# Reading a nanobody interface, one change at a time: the Inhibitor I9 domain-containing protein

The target is the Inhibitor I9 domain-containing protein from Agaricineae, and the binder is a nanobody. Every structure and every outcome below is a computer model's prediction, not a laboratory measurement. Residues are numbered sequentially along each chain.

Target sequence: MSGSTYFVRRLSTRLTSPEYIVVFKSTATKEQIDNYANEVNNNGGKVTHRYDAILDGFAAVIPDHFLNSLQASDIIDYIEPDGIVTTQ
Starting nanobody, the first baseline: EVQLVESGGGLVQPGGSLRLSCAASGRTDDLLFMGWFRQAPGQEREFVALILLRGGYTDYSDSAKGRFTISRDNAKNTVYLQMNSLKPEDTGVYFCAAQDRRSPDKLYWGQGTQVTVSS

In silico complex, binder last:
């Protein structure tokens, strides 16, 4: 994932944040994943889909300021963009 | 509205190799991942490997790590499972699965391909 690709149409004044797929390590518990989903919702984002049957993770709209916190997490394995890239 | 067709199964000796293929057709633009599951008689279907189709992230079951490699064809919606160092416990029907990106309840499944590891 590249934050620099936000050069994509700097002309946008949209207030929406990009959507991401967040994948957790196998060591993450359901409770830990749920807590992160709640944190996203509480920090200006929105969890849009849960993939708990096969992929331990969720799809979410995540503001840039909170994405940095997720990237620092020791139970998140991988994050990738899932949708339209927007600027804030 | 996505169809998955597996191929490449067969009979192989312990220690041998097989390469499974899964071709996706239909409305494939919104697939999140494709993957492989297997089922031995009388057992639940178990996860083997997956690959996220955009970023290429891969994940494996503990039993697959180090022996199996999932990959995709750059030109097509096809994924492969290279299975090396096969053991009798790898015997089963291998199913391809695909997850719709926008509908978490929509999992697509193939018909399965038989893998038999036996002397």
């Amino acid at each position: 994932m590249s934050g620099s690709t936000y050069f994509v149409r700097r002309l946008s004044t949209r207030l929406t944040s990009p959507e991401y797929i967040v994948v957790f390590k196998s060591t993450a518990t359901k409770e830990q994943i749920d807590n992160y989903a709640n944190e996203v919702n509480n920090n200006g984002g929105k969890v849009t889909h849960r993939y708990d049957a096969i992929l331990d993770g969720f799809a979410a709209v995540i503001p840039d300021h909170f994405l940095n916190s997720l990237q620092a997490s020791d139970i998140i394995d991988y994050i990738e963009p899932d949708g339209i890239v927007t600027t804030q | 509205e996505v169809q998955l067709v597996e191929s490449g199964g067969g009979l192989v000796q312990p220690g041998g190799s097989l390469r499974l293929s899964c071709a996706a057709s239909g409305r494939t633009d919104d697939l999140l991942f494709m993957g492989w599951f297997r089922q031995a008689p009388g057992q639940e279907r178990e996860f083997v490997a997956l690959i996220l189709l955009r970023g290429g992230y891969t994940d494996y079951s503990d039993s697959a790590k180090g022996r199996f490699t999932i990959s995709r064809d750059n030109a097509k919606n096809t994924v492969y499972l290279q299975m090396n160092s096969l053991k009798p416990e790898d015997t089963g029907v291998y199913f391809c699965a695909a997850q719709d990106r926008r509908s978490p309840d929509k999992l697509y499944w193939g018909q399965g391909t038989q893998v038999t590891v036996s002397s």

## Trial 1: F33L + Y57R + R102E

Three binder positions change together. In CDR1, F33 rests against the target's I54 and L55. In CDR2, Y57 lies against V23, D77 and Y78 and hydrogen-bonds to D77. In CDR3, R102 makes only slight contact with H49 and D82.

The trio scores above the baseline, so L33, R57 and E102 are all carried forward. L33 keeps both of its predecessor's contacts. R57 leaves V23 and D77 for Y78 and E80, and its backbone hydrogen-bonds to E80. E102 gains a hydrogen bond to H49. A likely contributor is the positive charge of R57 arriving beside the acidic E80, but the three changes can't be separated here.

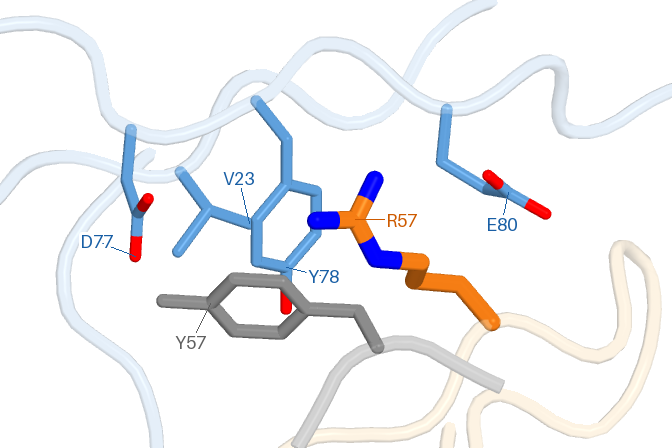
Y57R in the binder, with the old side chain in gray, the new one in orange and target residues V23, D77, Y78 and E80 in blue. Here and below, any dashes link polar atoms that lie close in one sampled model; the text follows the consensus of the predictions, so the two can differ.

## Trial 2: R54K + Q99M + E102S

In the baseline, R54 in CDR2 grips the target's D82 twice over, with a salt bridge and a side-chain hydrogen bond to its backbone. Q99 in CDR3 lightly grazes Y51, A53, I54 and L55, and E102 hydrogen-bonds to H49.

The combination is predicted to bind far worse, and the baseline stays. The model does not settle on a reliable placement, so there are no new contacts to read. Lysine keeps the positive charge at 54, so charge alone evidently does not rescue the set. Serine at 102 is shorter and uncharged, which may cost the link to H49. Which change does the most harm is unknown.

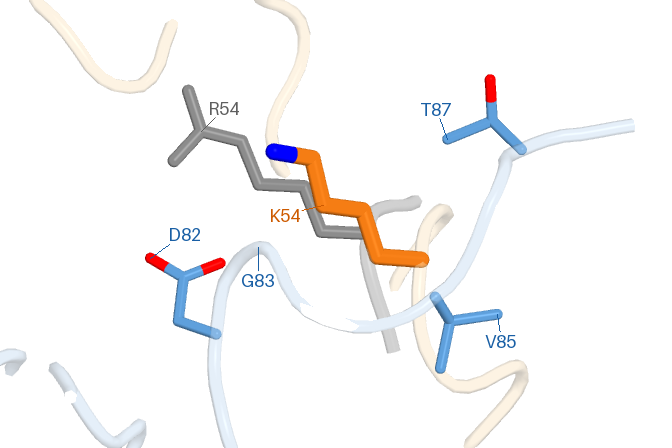
R54K in the binder, with target residues D82, G83, V85 and T87.

## Trial 3: L32H

This is a single change in CDR1. L32 sits against I21 and Y51 of the target, a contact made by a greasy side chain on a largely greasy patch.

Histidine here is computed to be strongly unfavorable, and L32 remains. The model loses confidence in how the two proteins fit together. The probable reason is polarity: histidine is more polar than leucine and a poorer match for I21.

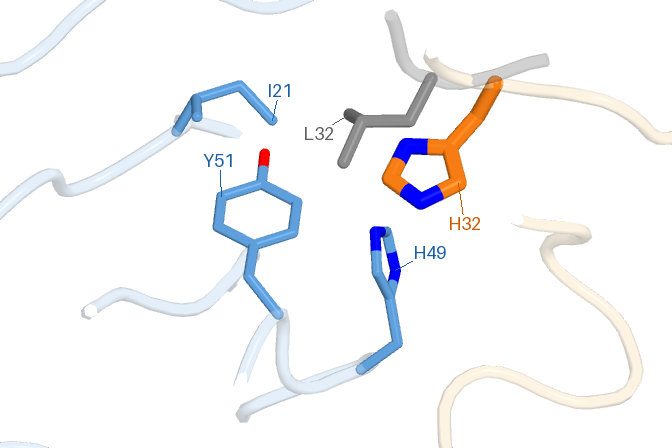
L32H in the binder, with target residues I21, H49 and Y51.

## Trial 4: G55L + G56R + P104I

Two neighboring CDR2 glycines and a CDR3 proline change together. G55 skims E80 and P81, G56 just reaches E80, and P104 lies against R50 and Y51.

The triple variant scores far below the baseline and is dropped, with no dependable pose to examine. Both glycines gain much larger side chains close to the target, so crowding is a reasonable suspicion. P104I exchanges one nonpolar residue for another, yet its share of the loss cannot be told apart from the rest.

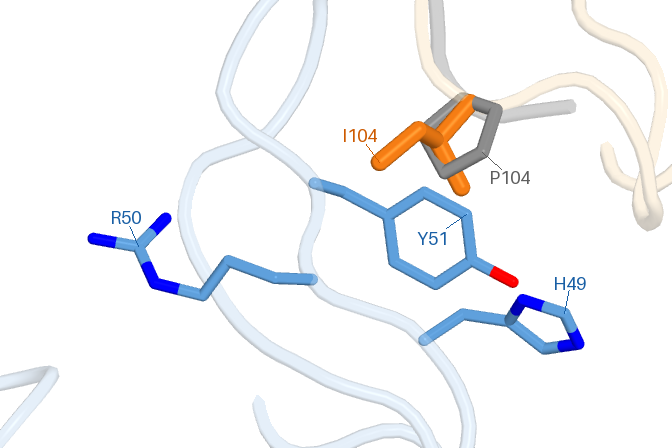
P104I in the binder, laid onto the earlier design's pose, with target residues H49, R50 and Y51.

## Trial 5: L32V + L52V + Q99L

L32 again covers I21 and Y51. L52, in CDR2, leans on E80, and Q99 makes its light contacts with Y51, A53, I54 and L55. Two leucines become the smaller valine, while the polar Q99 becomes greasy.

This variant is expected to be a much weaker binder, and the baseline holds. No trustworthy arrangement emerges. Valine is still hydrophobic but reaches less far than leucine, so lost packing at 32 and 52 is a plausible cause. Q99L may matter as well.

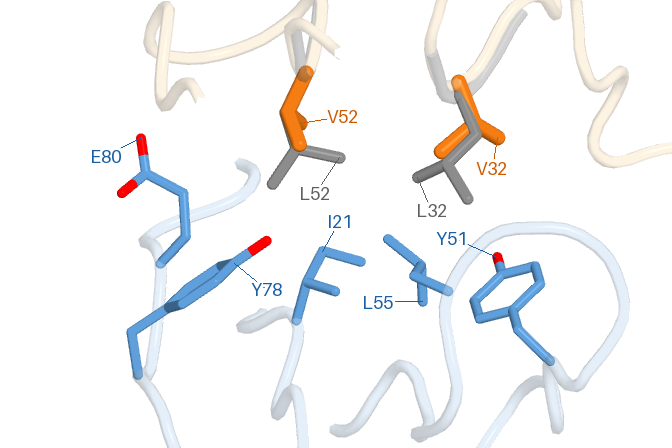
L32V and L52V in the binder, laid onto the earlier design's pose, with target residues I21, Y51, L55, Y78 and E80.

## Trial 6: L52F

Now position 52 changes alone. L52 touches only E80 in the current baseline.

Phenylalanine is predicted to boost binding, and F52 joins L33, R57 and E102 in the new baseline. The new side chain spreads over I21, L55, Y78 and E80. Elsewhere, R57 gains a salt bridge with E80, D59 packs against Y78, and Q99 packs against Y51. The simplest explanation is size: a large aromatic ring covers more of this mostly nonpolar patch than leucine does.

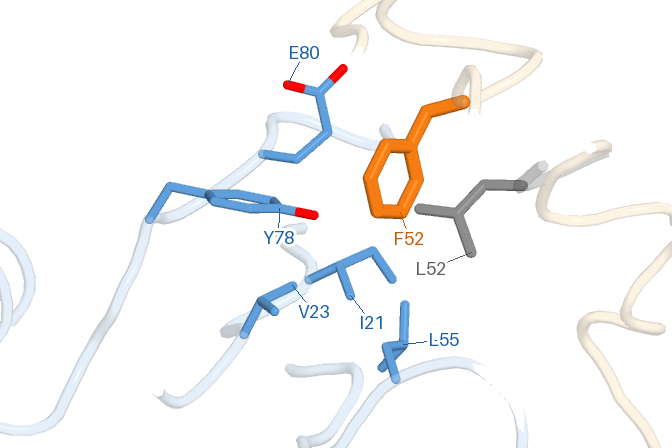
L52F in the binder, with target residues I21, V23, L55, Y78 and E80.

## Trial 7: R54G + G56R + A97P

R54 holds D82 by a salt bridge and a hydrogen bond to its backbone, and also lies against I84. The backbone of G56 hydrogen-bonds to E80. A97, in CDR3, only just meets I54.

Together these changes are predicted to diminish binding severely, so none is kept. The model offers no firm pose. Glycine has no side chain with which to replace arginine's charged grip on D82, and that is the clearest likely loss. The arginine at 56 and the proline at 97 could add to the damage.

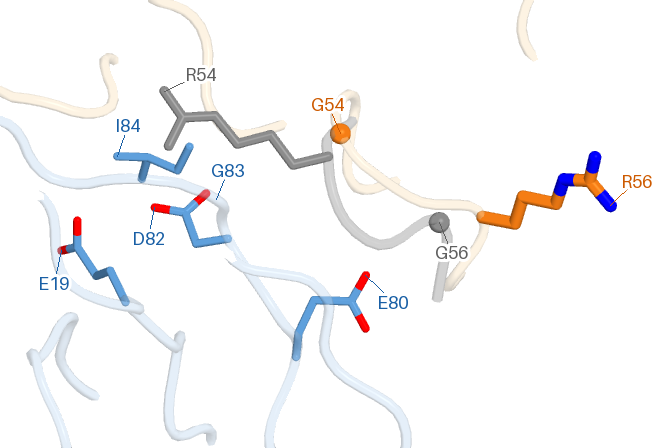
R54G and G56R in the binder, with target residues E19, E80, D82, G83 and I84.

## Trial 8: F52Y + R54Q + L107K

F52 covers I21, L55, Y78 and E80. R54 keeps its hold on D82, and L107, in CDR3, nestles against A53 and I54.

The variant scores far below the baseline, which is unchanged. Its binding mode is left unresolved. Glutamine is polar but uncharged, so it cannot form arginine's salt bridge with D82, and lysine brings charge to a greasy contact. Either could account for much of the drop. Tyrosine at 52 is not tested separately.

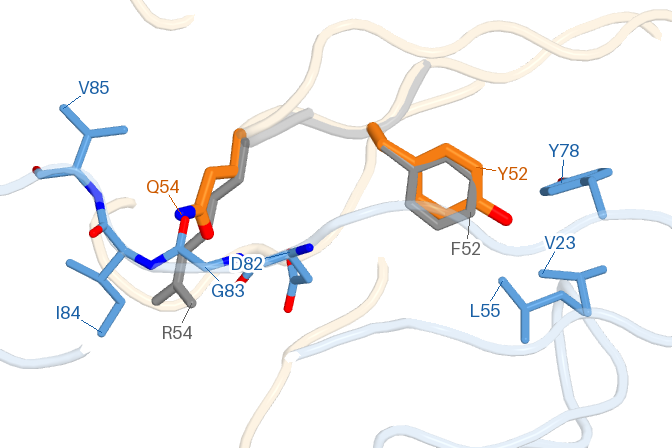
F52Y and R54Q in the binder, laid onto the earlier design's pose, with target residues V23, L55, Y78, D82, G83, I84 and V85.

## Trial 9: L33H + G55S + P104A

L33 sits on I54, G55 brushes E80 and P81, and P104 contacts H49, R50 and Y51.

This set is computed to be very unfavorable, and all three baseline residues stay. Once more, the model cannot place the complex with confidence. Histidine puts a more polar group against I54, while alanine offers less surface than proline to the H49–Y51 stretch. Both fit the result, but neither is isolated.

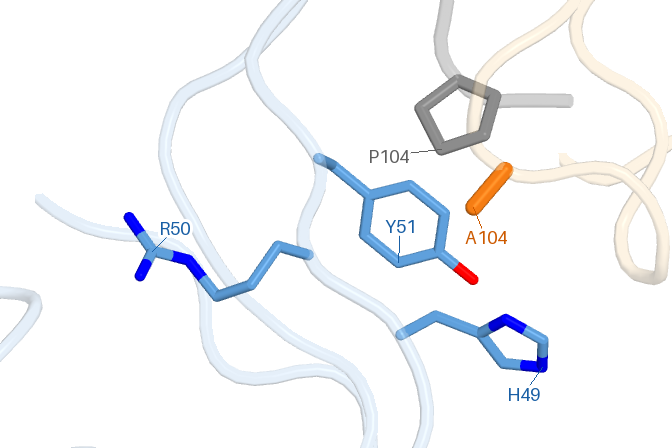
P104A in the binder, with target residues H49, R50 and Y51.

## Trial 10: R57Y

This single change restores the starting residue at 57 while keeping the rest of the baseline. R57 packs on Y78 and E80, forms a salt bridge with E80, and hydrogen-bonds to E80 through its backbone.

Tyrosine is expected to make a far weaker binder, so R57 stays. Y57 returns to V23, D77 and Y78 and regains its hydrogen bond to D77. F52 also reaches V23, and the backbone of G55 bonds to E80. Against those gains, the salt bridge with E80 goes, and R54 loses its packing and backbone hydrogen bond at D82. The likely lesson is that arginine's charge pairing with E80 matters more than tyrosine's contacts.

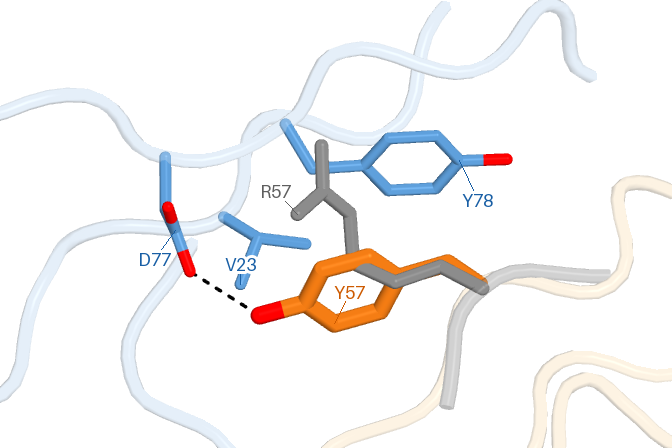
R57Y in the binder, with the old binder laid onto the new pose, and target residues V23, D77 and Y78.

## Trial 11: E102G

E102 in CDR3 packs against H49 and hydrogen-bonds to it. Glycine removes the whole side chain.

The variant scores level with the baseline, which is retained. G102 merely grazes H49, and the modelled salt bridges from R54 to D82 and from R57 to E80 also disappear, as does D59's packing on Y78. The contacts do not explain why so much can vanish without a penalty. The cautious reading is that E102's bond to H49 contributes little to the prediction.

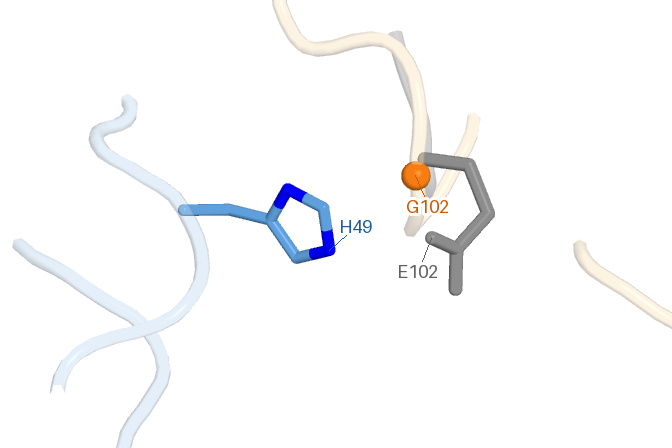
E102G in the binder, with target residue H49.

## Trial 12: F52L + Q99L + P104F

F52 spans I21, L55, Y78 and E80, Q99 packs against Y51, and P104 touches H49, R50 and Y51. The first change returns position 52 to its earlier leucine.

The trio is predicted to bind far worse and is set aside, without a convincing pose. Trial 6 already favors phenylalanine over leucine at 52, so reduced packing there probably contributes. The bulkier ring at 104 and the loss of polarity at 99 remain possible causes too.

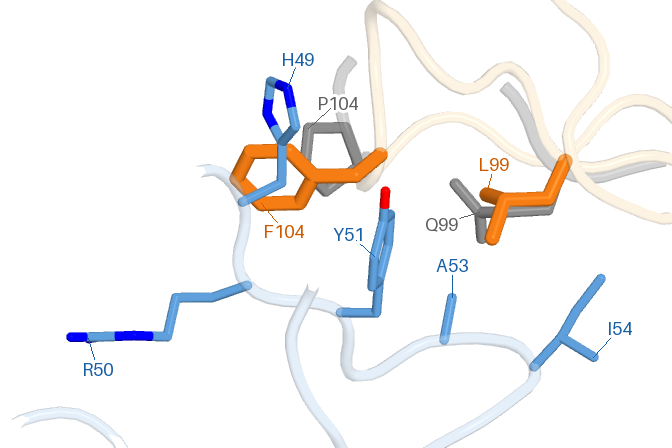
P104F and Q99L in the binder, laid onto the earlier design's pose, with target residues H49, R50, Y51, A53 and I54.

## Trial 13: D59F

D59, at the end of CDR2, hydrogen-bonds to Y78 and packs on it, but its negative charge also lies near the target's D77.

Phenylalanine scores far below the baseline, and D59 is kept. F59 packs on both D77 and Y78, and F52 picks up V23 while letting go of I21. The salt bridge between R57 and E80 is lost. Removing the like charges does not pay off, perhaps because phenylalanine's side chain cannot replace the hydrogen bond to Y78.

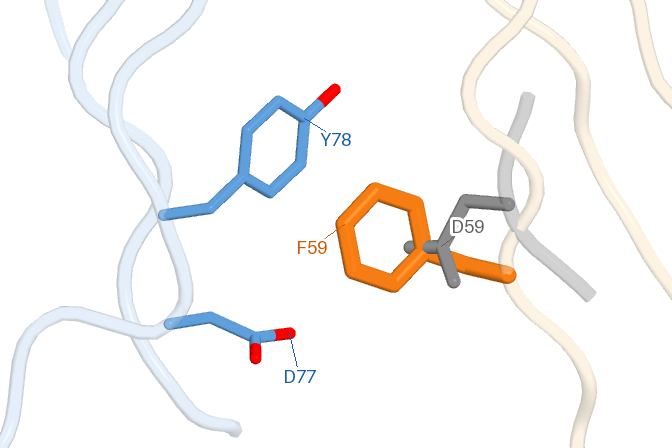
D59F in the binder, with target residues D77 and Y78.

## Trial 14: P104T

P104 changes alone this time, from its place against H49, R50 and Y51.

Threonine is predicted to bind worse, a plain step down rather than a collapse, and P104 remains. T104 touches the same three target residues, and the only listed loss is D59's packing on Y78. The contacts say little about why. Threonine is more polar than proline, which may suit this spot less well.

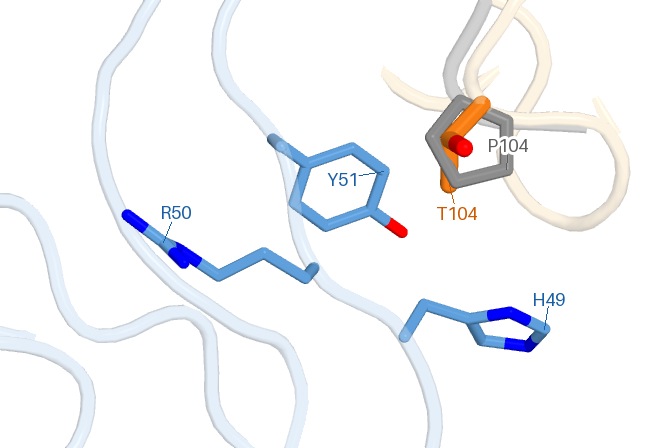
P104T in the binder, with target residues H49, R50 and Y51.

## Trial 15: R54I + G55S + E102G

R54 has its salt bridge and backbone hydrogen bond at D82, G55 skims E80 and P81, and E102 bonds to H49.

This combination is computed to be highly unfavorable, and the baseline stands. I54 packs only on G83, S55 gains a hydrogen bond to E80, and F52 lets go of I21. E102G alone is roughly neutral in trial 11, so the loss more likely comes from the other two changes. Isoleucine's lack of charge beside D82 is the leading suspect.

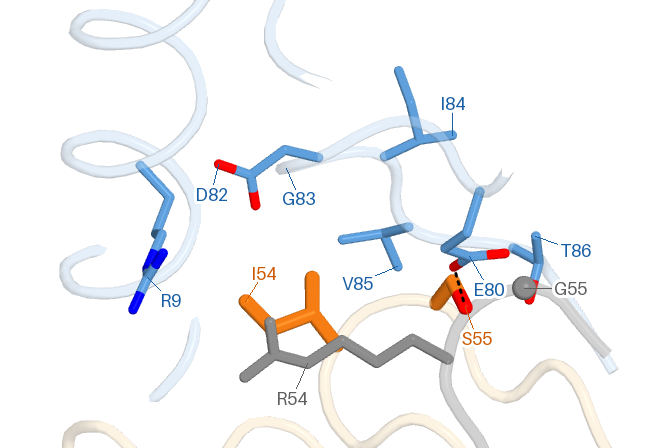
R54I and G55S in the binder, with target residues R9, E80, D82, G83, I84, V85 and T86.

## Trial 16: R101S

R101, in CDR3, forms a salt bridge with D82, and its backbone hydrogen-bonds to Y51.

Serine is expected to be a much weaker binder here, so R101 stays. The model cannot commit to a pose. Serine still has a backbone that could, in principle, bond to Y51, but it has no charge to pair with D82. That missing salt bridge is the likeliest reason.

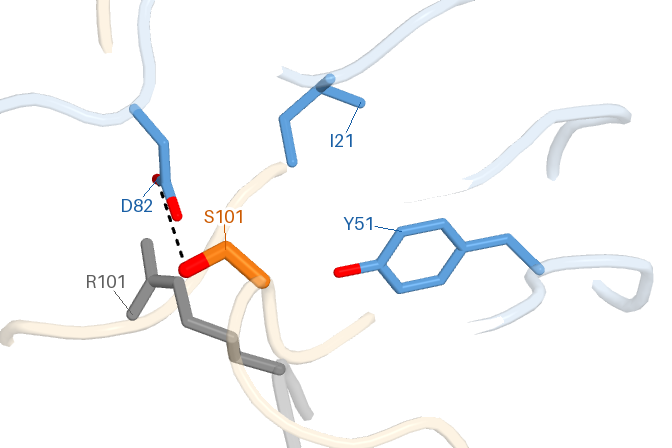
R101S in the binder, with target residues I21, Y51 and D82.

## The final design

The best design is the one that emerges from trial 6. It carries F33L, Y57R, R102E and L52F, and is predicted to bind far better than the starting nanobody. The model has moderate confidence in its interface.

Final nanobody: EVQLVESGGGLVQPGGSLRLSCAASGRTDDLLLMGWFRQAPGQEREFVALIFLRGGRTDYSDSAKGRFTISRDNAKNTVYLQMNSLKPEDTGVYFCAAQDRESPDKLYWGQGTQVTVSS

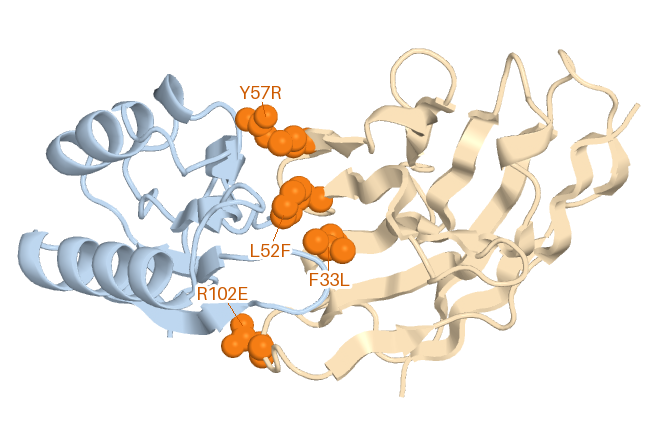
The whole final complex, with the target in pale blue, the binder in pale orange and the side chains that differ from the start as orange spheres.

## What this target wants from a binder

The predictions favor a greasy center flanked by well-placed charges. At 52, a large aromatic residue suits the patch formed by I21, L55 and Y78: phenylalanine beats leucine when tested alone. At 32, leucine is preferred to histidine, and valine also fails, though only in company. Leucine works at 33 against I54, and the one polar replacement there belongs to a failed set.

The acidic residues E80 and D82 call for arginine. R57 facing E80 and R101 facing D82 are each supported by a single change. R54 also faces D82, and lysine, glycine, glutamine and isoleucine all appear there in failing combinations, so the case for arginine is consistent but not isolated. D59 is worth keeping for its bond to Y78, despite its closeness to D77.

P104 is the best residue tried against H49, R50 and Y51, although only threonine is tested alone. Position 102 looks tolerant, since glycine matches glutamate there. The predictions advise against giving up the arginines at 57 and 101, or putting a polar side chain at 32. Changes to G55, G56, Q99 and L107 deserve caution, because they appear only in failed combinations and their separate effects remain unknown.